# Fitting a minibinder to a DUF3291 protein

A tryptophan, with its broad two-ring side chain, sat on a leucine-rich helical stretch of the target, a DUF3291 domain-containing protein from Cyanophyceae. Arginines and a lysine lay elsewhere in the site.

Target sequence: MLTMSTYVKEAVMVLVSVTRLRLHSLRYLLPFLWYALPAARQAKQASGNLGSQTRITGGLVFWTLTLWQDETAMKTYRDSGVHLQAMPKLRRWCDQSASAHWQQEPAEFPSWPVAEERLRELSRNVWQRGR

Starting binder, 80 residues: MSEKDEKMERMSDEMLEFVAKNGIEALIKMLSDEDLEGVVENYNEFKDEFDFIKENSGLSEDEFKVVVIAQYFFKKYFGQ

Predicted structure:
């Protein structure tokens, strides 16, 4: 019954998405979390989501790594619900926003160092506050 | 920015400033028994998420308690 051919990983391309957000200051943490916590739950419940990991570094830098069946599933999540409501507010809360996505094999999470490197290679910084 | 967003930011600033000056125990003393019960219920509802923030954010214990209390009041006043 179980054979090497039942391991879907080798035949399946998945969409990986990584996001890094840095809050401008602690004053924005609470309103940020008001949207970010439900958005994380929305991702885990979204059709086509294969997994989600989060990490916080330096106290104010929030990383999200999500795995999707395909790009359509990721974009459907991104462009709906509480995630959509939060997107225009990120410019007020954050002084850095970067994201990237790519297709890969096997269907598994990359390591954080790999995800960070891919973010650096593929990202477009959304903004940097001028003063 | 919406009026709702401005209120959330103002509440956040006021709560953080109050605790910085007076300590977390002063904030807790101001809460009704009903609000304290609500804070605990909301914490337990989102326990995994709050525990992750506690373990990874570098927040002080007092700062973390403010996060938990504020999220309850945001839910109460802004309806999620």
């Amino acid at each position: 019954m179980l054979t090497m051919s039942t391991y879907v990983k080798e035949a399946v391309m998945v969409l990986v998405s990584v996001t890094r957000l840095r809050l401008h200051s602690l004053r924005y943490l609470l309103p940020f979390l008001w949207y970010a916590l439900p958005a994380a739950r929305q991702a885990k419940q979204a059709s086509g989501n294969l997994g989600s990991q989060t990490r916080i570094t330096g106290g104010l830098v929030f990383w999200t790594l999500t795995l999707w069946q395909d790009e359509t599933a990721m974009k459907t999540y991104r462009d709906s619900g509480v995630h959509l409501q939060a997107m225009p507010k990120l410019r007020r809360w954050c002084d850095q926003s970067a994201s990237a996505h790519w297709q890969q094999e096997p269907a598994e999470f990359p390591s954080w160092p790999v995800a960070e490197e891919r973010l650096r290679e593929l990202s477009r910084n959304v903004w940097q506050r001028g003063r | 920015m919406s009026e709702k967003d401005e209120k959330m930011e103002r509440m956040s600033d006021e709560m953080l400033e109050f605790v910085a000056k007076n300590g977390i125990e002063a904030l807790i003393k101001m809460l009704s028994d009903e609000d304290l019960e609500g804070v605990v219920e909301n914490y337990n509802e989102f326990k995994d998420e709050f525990d992750f923030i506690k373990e990874n954010s570098g927040l002080s214990e007092d700062e973390f308690k403010v996060v938990v209390i504020a999220q309850y009041f945001f839910k109460k006043y802004f309806g999620q």

All structures and changes in binding described here were predicted by computation, and none was measured. Each variant was made from the current lead, the best design so far, and compared with it. Mutations always refer to the binder.

## 1. D5Y and V67F

Aromatic rings replaced an aspartate in binder helix 1 and a valine in helix 4. The starting design had no reliable placement on the target, so neither old residue had known partners. Predicted affinity fell. The variant could not be placed either, and the loss could not be pinned on one mutation.

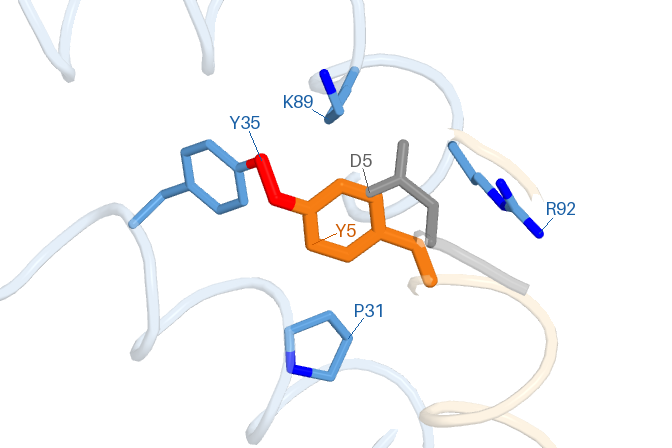
D5Y near target P31, Y35, K89 and R92, with the old side chain gray, the new one orange and target residues blue. Each close-up shows one of several predicted models, with close polar atoms joined by dashes; the text goes by what most predictions agree on, which may be fewer bonds.

## 2. M8P

Proline replaced the binder's M8, a helix 1 residue with no established contacts. The modelled interaction got weaker, and the pose stayed uncertain. Proline lacks the backbone hydrogen that a helix needs for hydrogen bonding, so it may have disturbed the fold.

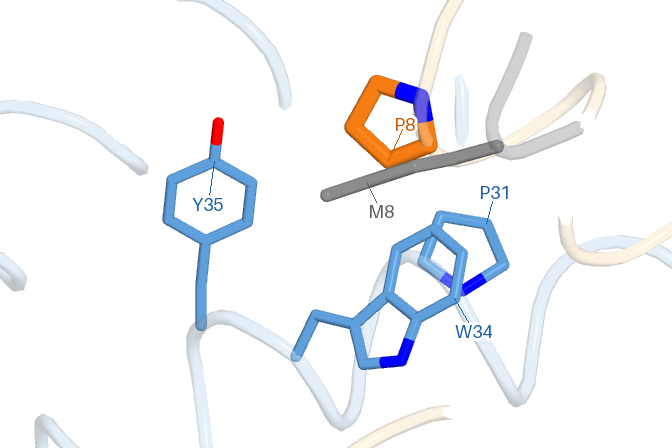
M8P with target P31, W34 and Y35.

## 3. E49D and N56V

In binder helix 3, an acid was shortened and an amide became a branched hydrocarbon, both at positions without assigned partners. This variant was inferior by the score. No dependable pose emerged, though both new residues favor helices poorly, which might have contributed.

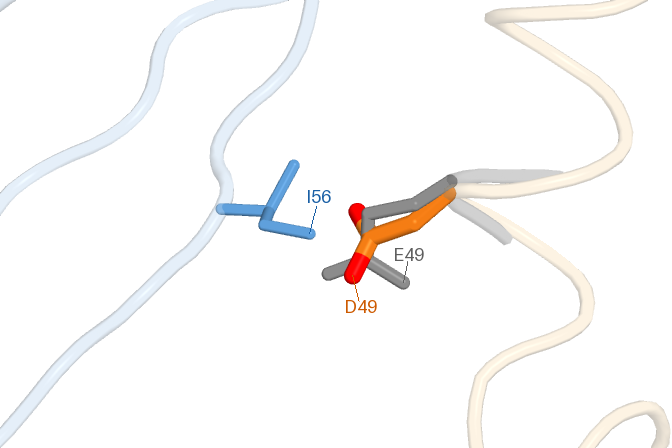
E49D near target I56, with the old binder laid onto the new pose.

## 4. V67Y

The binder's V67, its contacts unknown, was changed alone to tyrosine. Predicted affinity decreased, again without a trustworthy complex. Both variants with a ring here had lost ground, suggesting limited room at this point in helix 4.

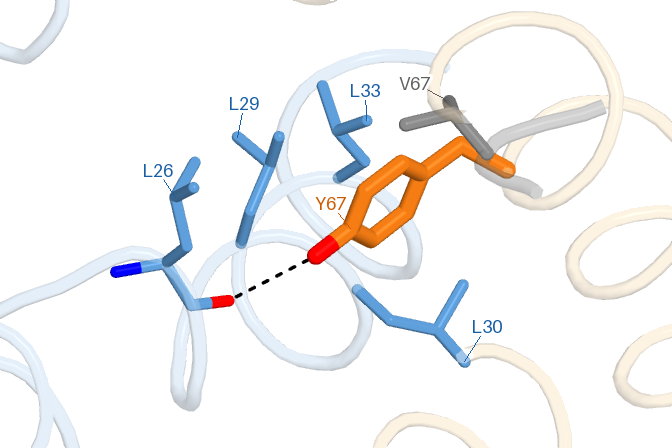
V67Y among target L26, L29, L30 and L33.

## 5. M8Y

Tyrosine took the place of the binder's M8, which still had no defined partner. The result was a weaker modelled interaction. The pose offered no explanation, but a rigid ring, like proline, may have been a poor substitute for a flexible chain.

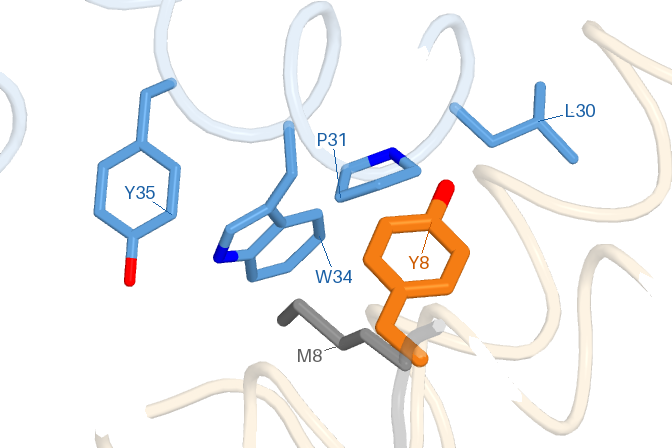
M8Y beside target L30, P31, W34 and Y35.

## 6. E9A

This mutation trimmed a helix 1 glutamate, of unknown contacts, to a methyl group. Predicted affinity fell, and placement remained unresolved. Alanine suits helices, so loss of the acidic side chain seemed a likelier cause than damage to the fold.

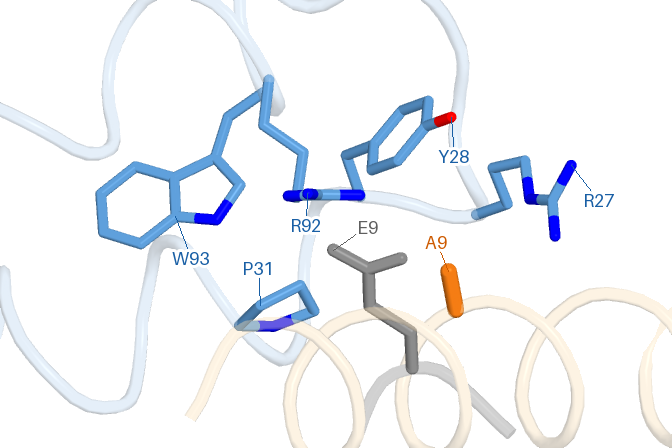
E9A with target R27, Y28, P31, R92 and W93.

## 7. S12A and V67I

The binder lost a hydroxyl in helix 1 and gained a carbon in helix 4, at positions with no settled contacts. Predicted affinity was essentially unchanged, and the start remained the lead. Without a firm pose, two harmless mutations could not be told from two that cancelled.

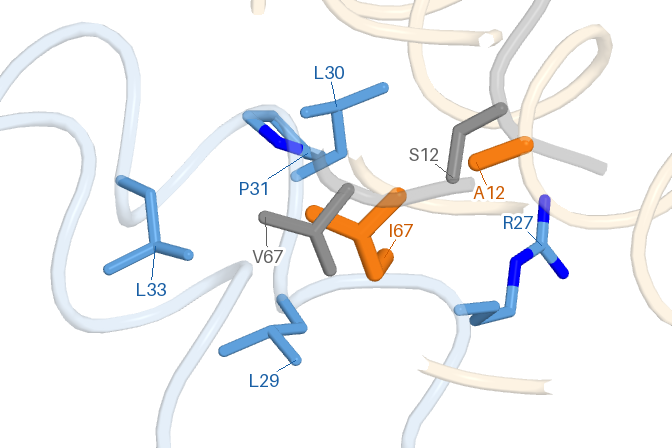
V67I and S12A with target R27, L29, L30, P31 and L33.

## 8. E45A and F74L

Alanine replaced a glutamate in binder helix 3, and leucine a phenylalanine in helix 4. Neither original could be matched to a target residue. By the score, the pair was inferior. The still uncertain model did not show whether the lost charge or the lost ring mattered.

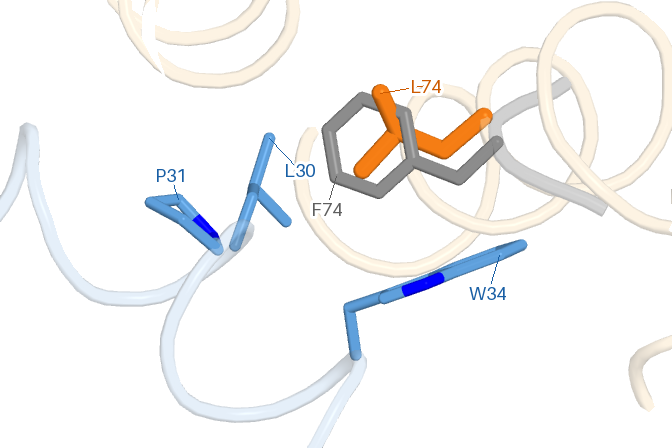
F74L near target L30, P31 and W34.

## 9. S12I and L16R

Two positions a turn apart in binder helix 1, both without known partners, received a bulkier residue and a positive charge respectively. The modelled interaction weakened, with no credible pose. Crowding or repulsion from the target's arginines was possible, but neither was isolated.

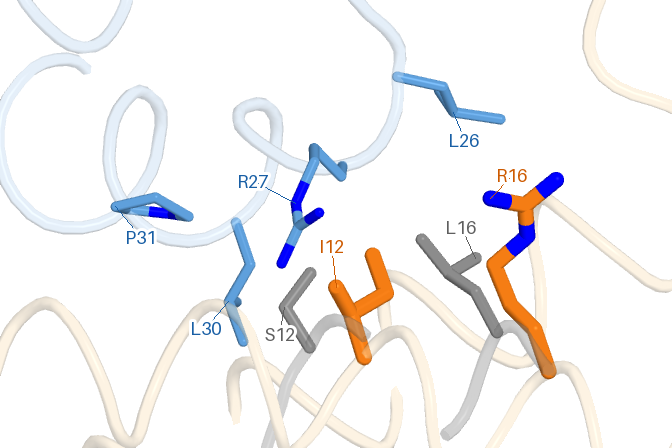
S12I and L16R with target L26, R27, L30 and P31.

## 10. E6L

Leucine replaced the binder's E6, another helix 1 residue whose contacts were undefined. Predicted affinity rose, and this variant became the current lead. The complex could now be placed, with the new leucine only grazing target R92. So marginal a contact hardly explained the gain; leucine may instead have steadied the helix or reduced repulsion among its many acids.

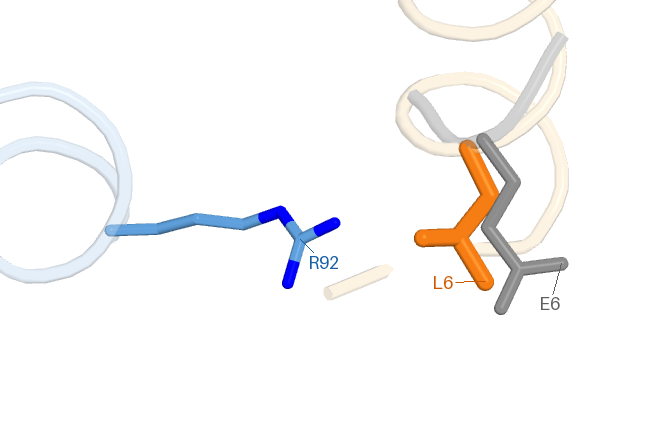
E6L beside target R92.

## 11. N56Q

The binder's N56 in helix 3, which rested against target I56, was lengthened by one carbon. Predicted affinity increased greatly, and N56Q joined E6L in the lead.

The glutamine lay against target R55 and I56 and hydrogen bonded to the backbone of the latter. Its extra reach probably let the amide satisfy a backbone group on this target strand. Contacts also shifted elsewhere: binder E63 met target L26, while binder F50, Q71 and F74 lost touch with target L37, W34 and P31 respectively. The new bond may therefore have been only part of the benefit.

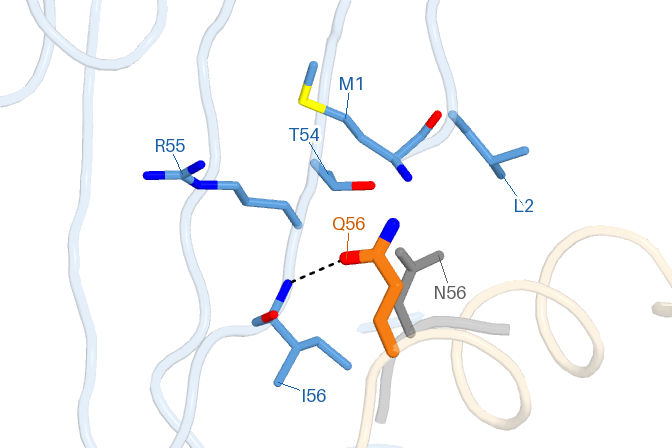
N56Q with target M1, L2, T54, R55 and I56.

## 12. F46Y

A hydroxyl was added to the binder's F46, a helix 3 ring lying against target R41. The score showed no real difference, and the lead stood. Tyrosine kept the same contact, suggesting that the ring did the work.

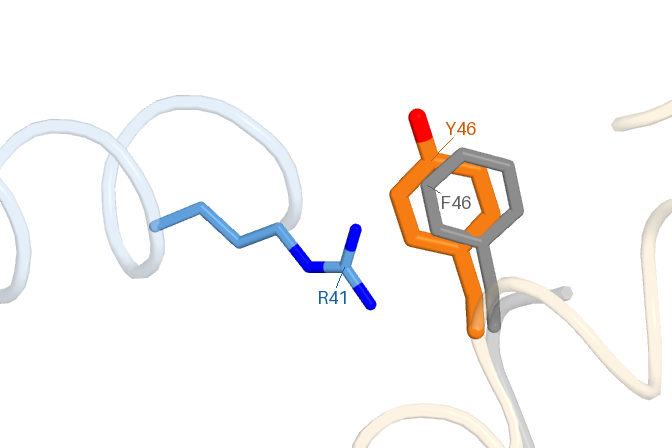
F46Y against target R41.

## 13. S12A and E63Q

The binder's S12 had touched target L30 and hydrogen bonded to the backbone of target R27, while binder E63, in helix 4, had leaned on target L26. With alanine and glutamine in their places, the modelled interaction got stronger. Both mutations were carried forward.

The alanine kept target L30 despite losing the hydrogen bond, and the glutamine kept target L26. Binder F50 regained target L37, and binder L59 left target L29. Less polarity beside the leucines plausibly helped, but the credit could not be divided, since S12A had previously appeared only with V67I on another lead.

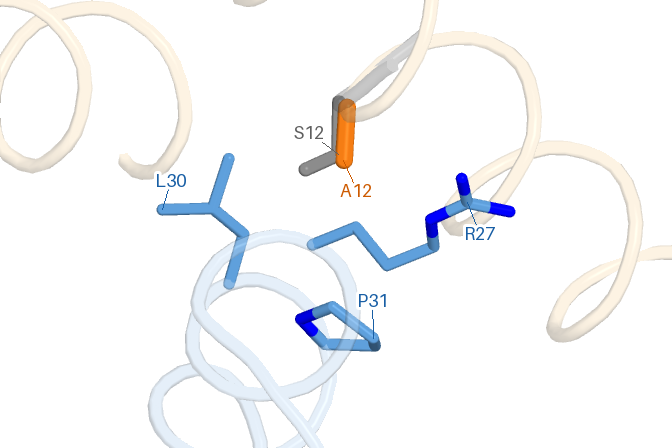
S12A with target R27, L30 and P31.

## 14. E17R and F46Y

A charge reversal at the binder's E17, a helix 1 residue with no lasting target contact, accompanied tyrosine at F46, which now touched target L37 and R41. Predicted affinity held about level, so neither was kept. The arginine found no steady partner, and the tyrosine preserved both contacts.

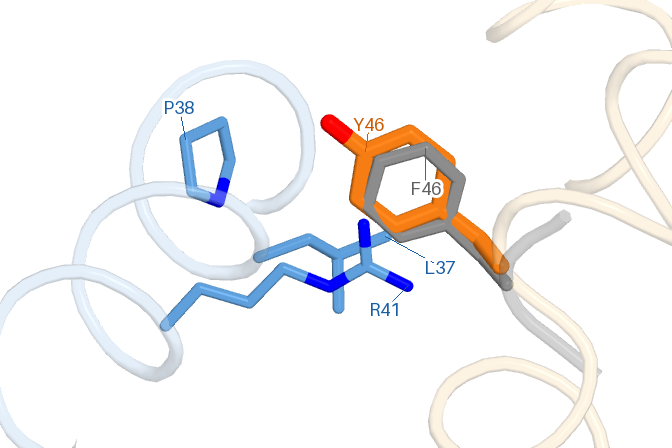
F46Y near target L37, P38 and R41.

## 15. M1V

Valine shortened the binder's first residue, a loop methionine resting on target R92 and W93. The modelled interaction stayed much the same, as did the choice of lead. Valine reached only target R92, and binder D5 also lost target W93, while binder L59 regained target L29. The terminal contact with W93 appeared dispensable or easily offset.

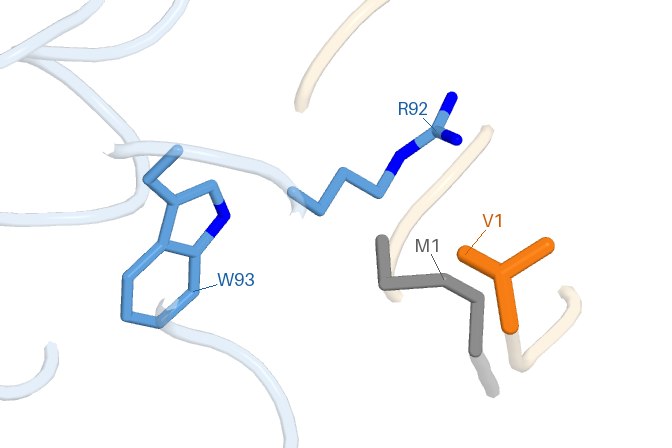
M1V with target R92 and W93.

## 16. F46Y

Tyrosine alone replaced the current lead's F46, which lay across target L37 and R41. The two designs were comparable by the score, and phenylalanine stayed. Both contacts survived, so the hydroxyl again seemed to add nothing. This also implied that E17R had been roughly neutral in variant 14.

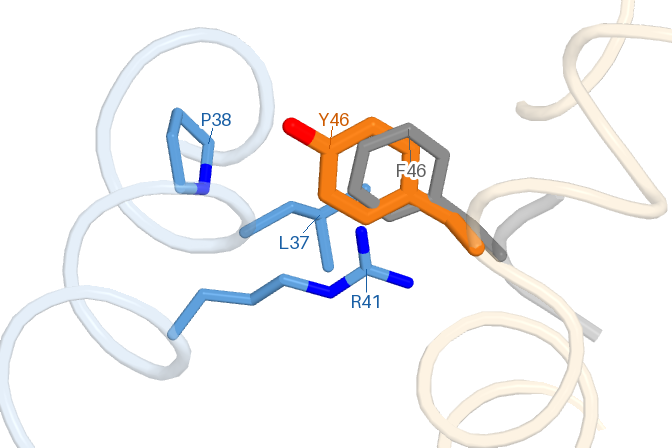
F46Y alongside target L37, P38 and R41.

## 17. F74I

Isoleucine replaced the binder's F74, whose ring sat against target L30 and W34. Predicted affinity fell sharply. Isoleucine still touched both, and binder E9 gained target P31, but binder M1 and D5 lost target W93, and binder Q56 lost target R55. A smaller, branched residue probably could not match the ring's broad packing, letting the binder shift. The earlier loss with F74L fitted this reading, although E45A had accompanied it.

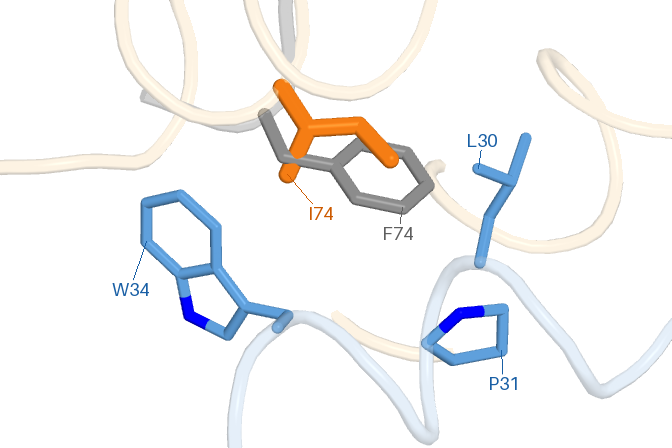
F74I with target L30, P31 and W34.

## 18. M8K

The binder's M8, nestled against target W34 and Y35, became lysine. The modelled interaction got far weaker. Lysine retained only target W34. Binder M1 and D5 lost target W93 and binder E9 lost target R92, although binder L59 gained target L29. A charged tip probably suited this aromatic patch badly. Since proline and tyrosine had also fared worse on the starting design, the position seemed to need length, flexibility and nonpolar character together.

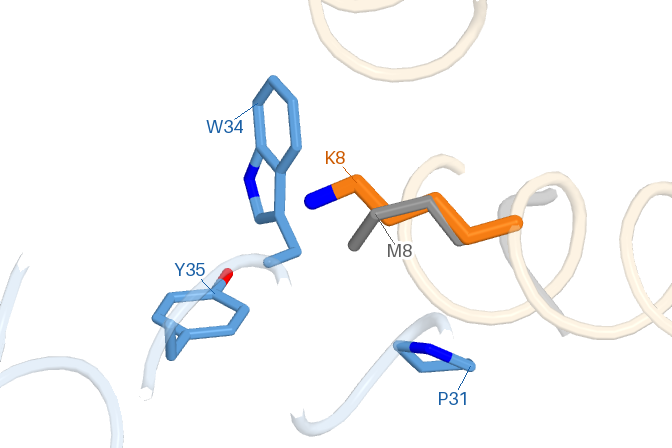
M8K with target P31, W34 and Y35.

## What this target wants from a binder

The best design was variant 13, carrying E6L, S12A, N56Q and E63Q. It was far superior to the start by the score, and its interface was predicted with confidence.

Final sequence: MSEKDLKMERMADEMLEFVAKNGIEALIKMLSDEDLEGVVENYNEFKDEFDFIKEQSGLSEDQFKVVVIAQYFFKKYFGQ

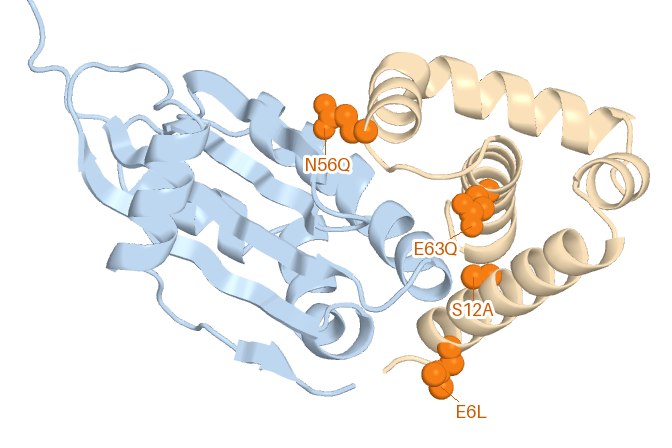
The whole final complex, with the target pale blue, the binder pale orange and side chains that differ from the start as orange spheres.

The predictions favored close nonpolar packing around target L30, W34 and Y35, with methionine at binder position 8 and phenylalanine at 74. Binder A12, L16, V67 and A70 also covered target L30. At binder position 56 they favored glutamine, long enough to hydrogen bond to the backbone of target I56, next to where binder F52 lay on the same strand.

Around this core, binder D5, E9, D13 and E49 formed modelled salt bridges with target K89, R92, R27 and R41 respectively. The results argued for keeping such acids, though only E9 was changed alone. Leucine at binder position 6 was favored, as were alanine at 12 and glutamine at 63 as a pair. Position 46 accepted either phenylalanine or tyrosine, and positions 1 and 17 appeared tolerant.

The predictions discouraged proline, tyrosine or lysine at binder position 8, a large ring at 67, and giving up the ring at 74.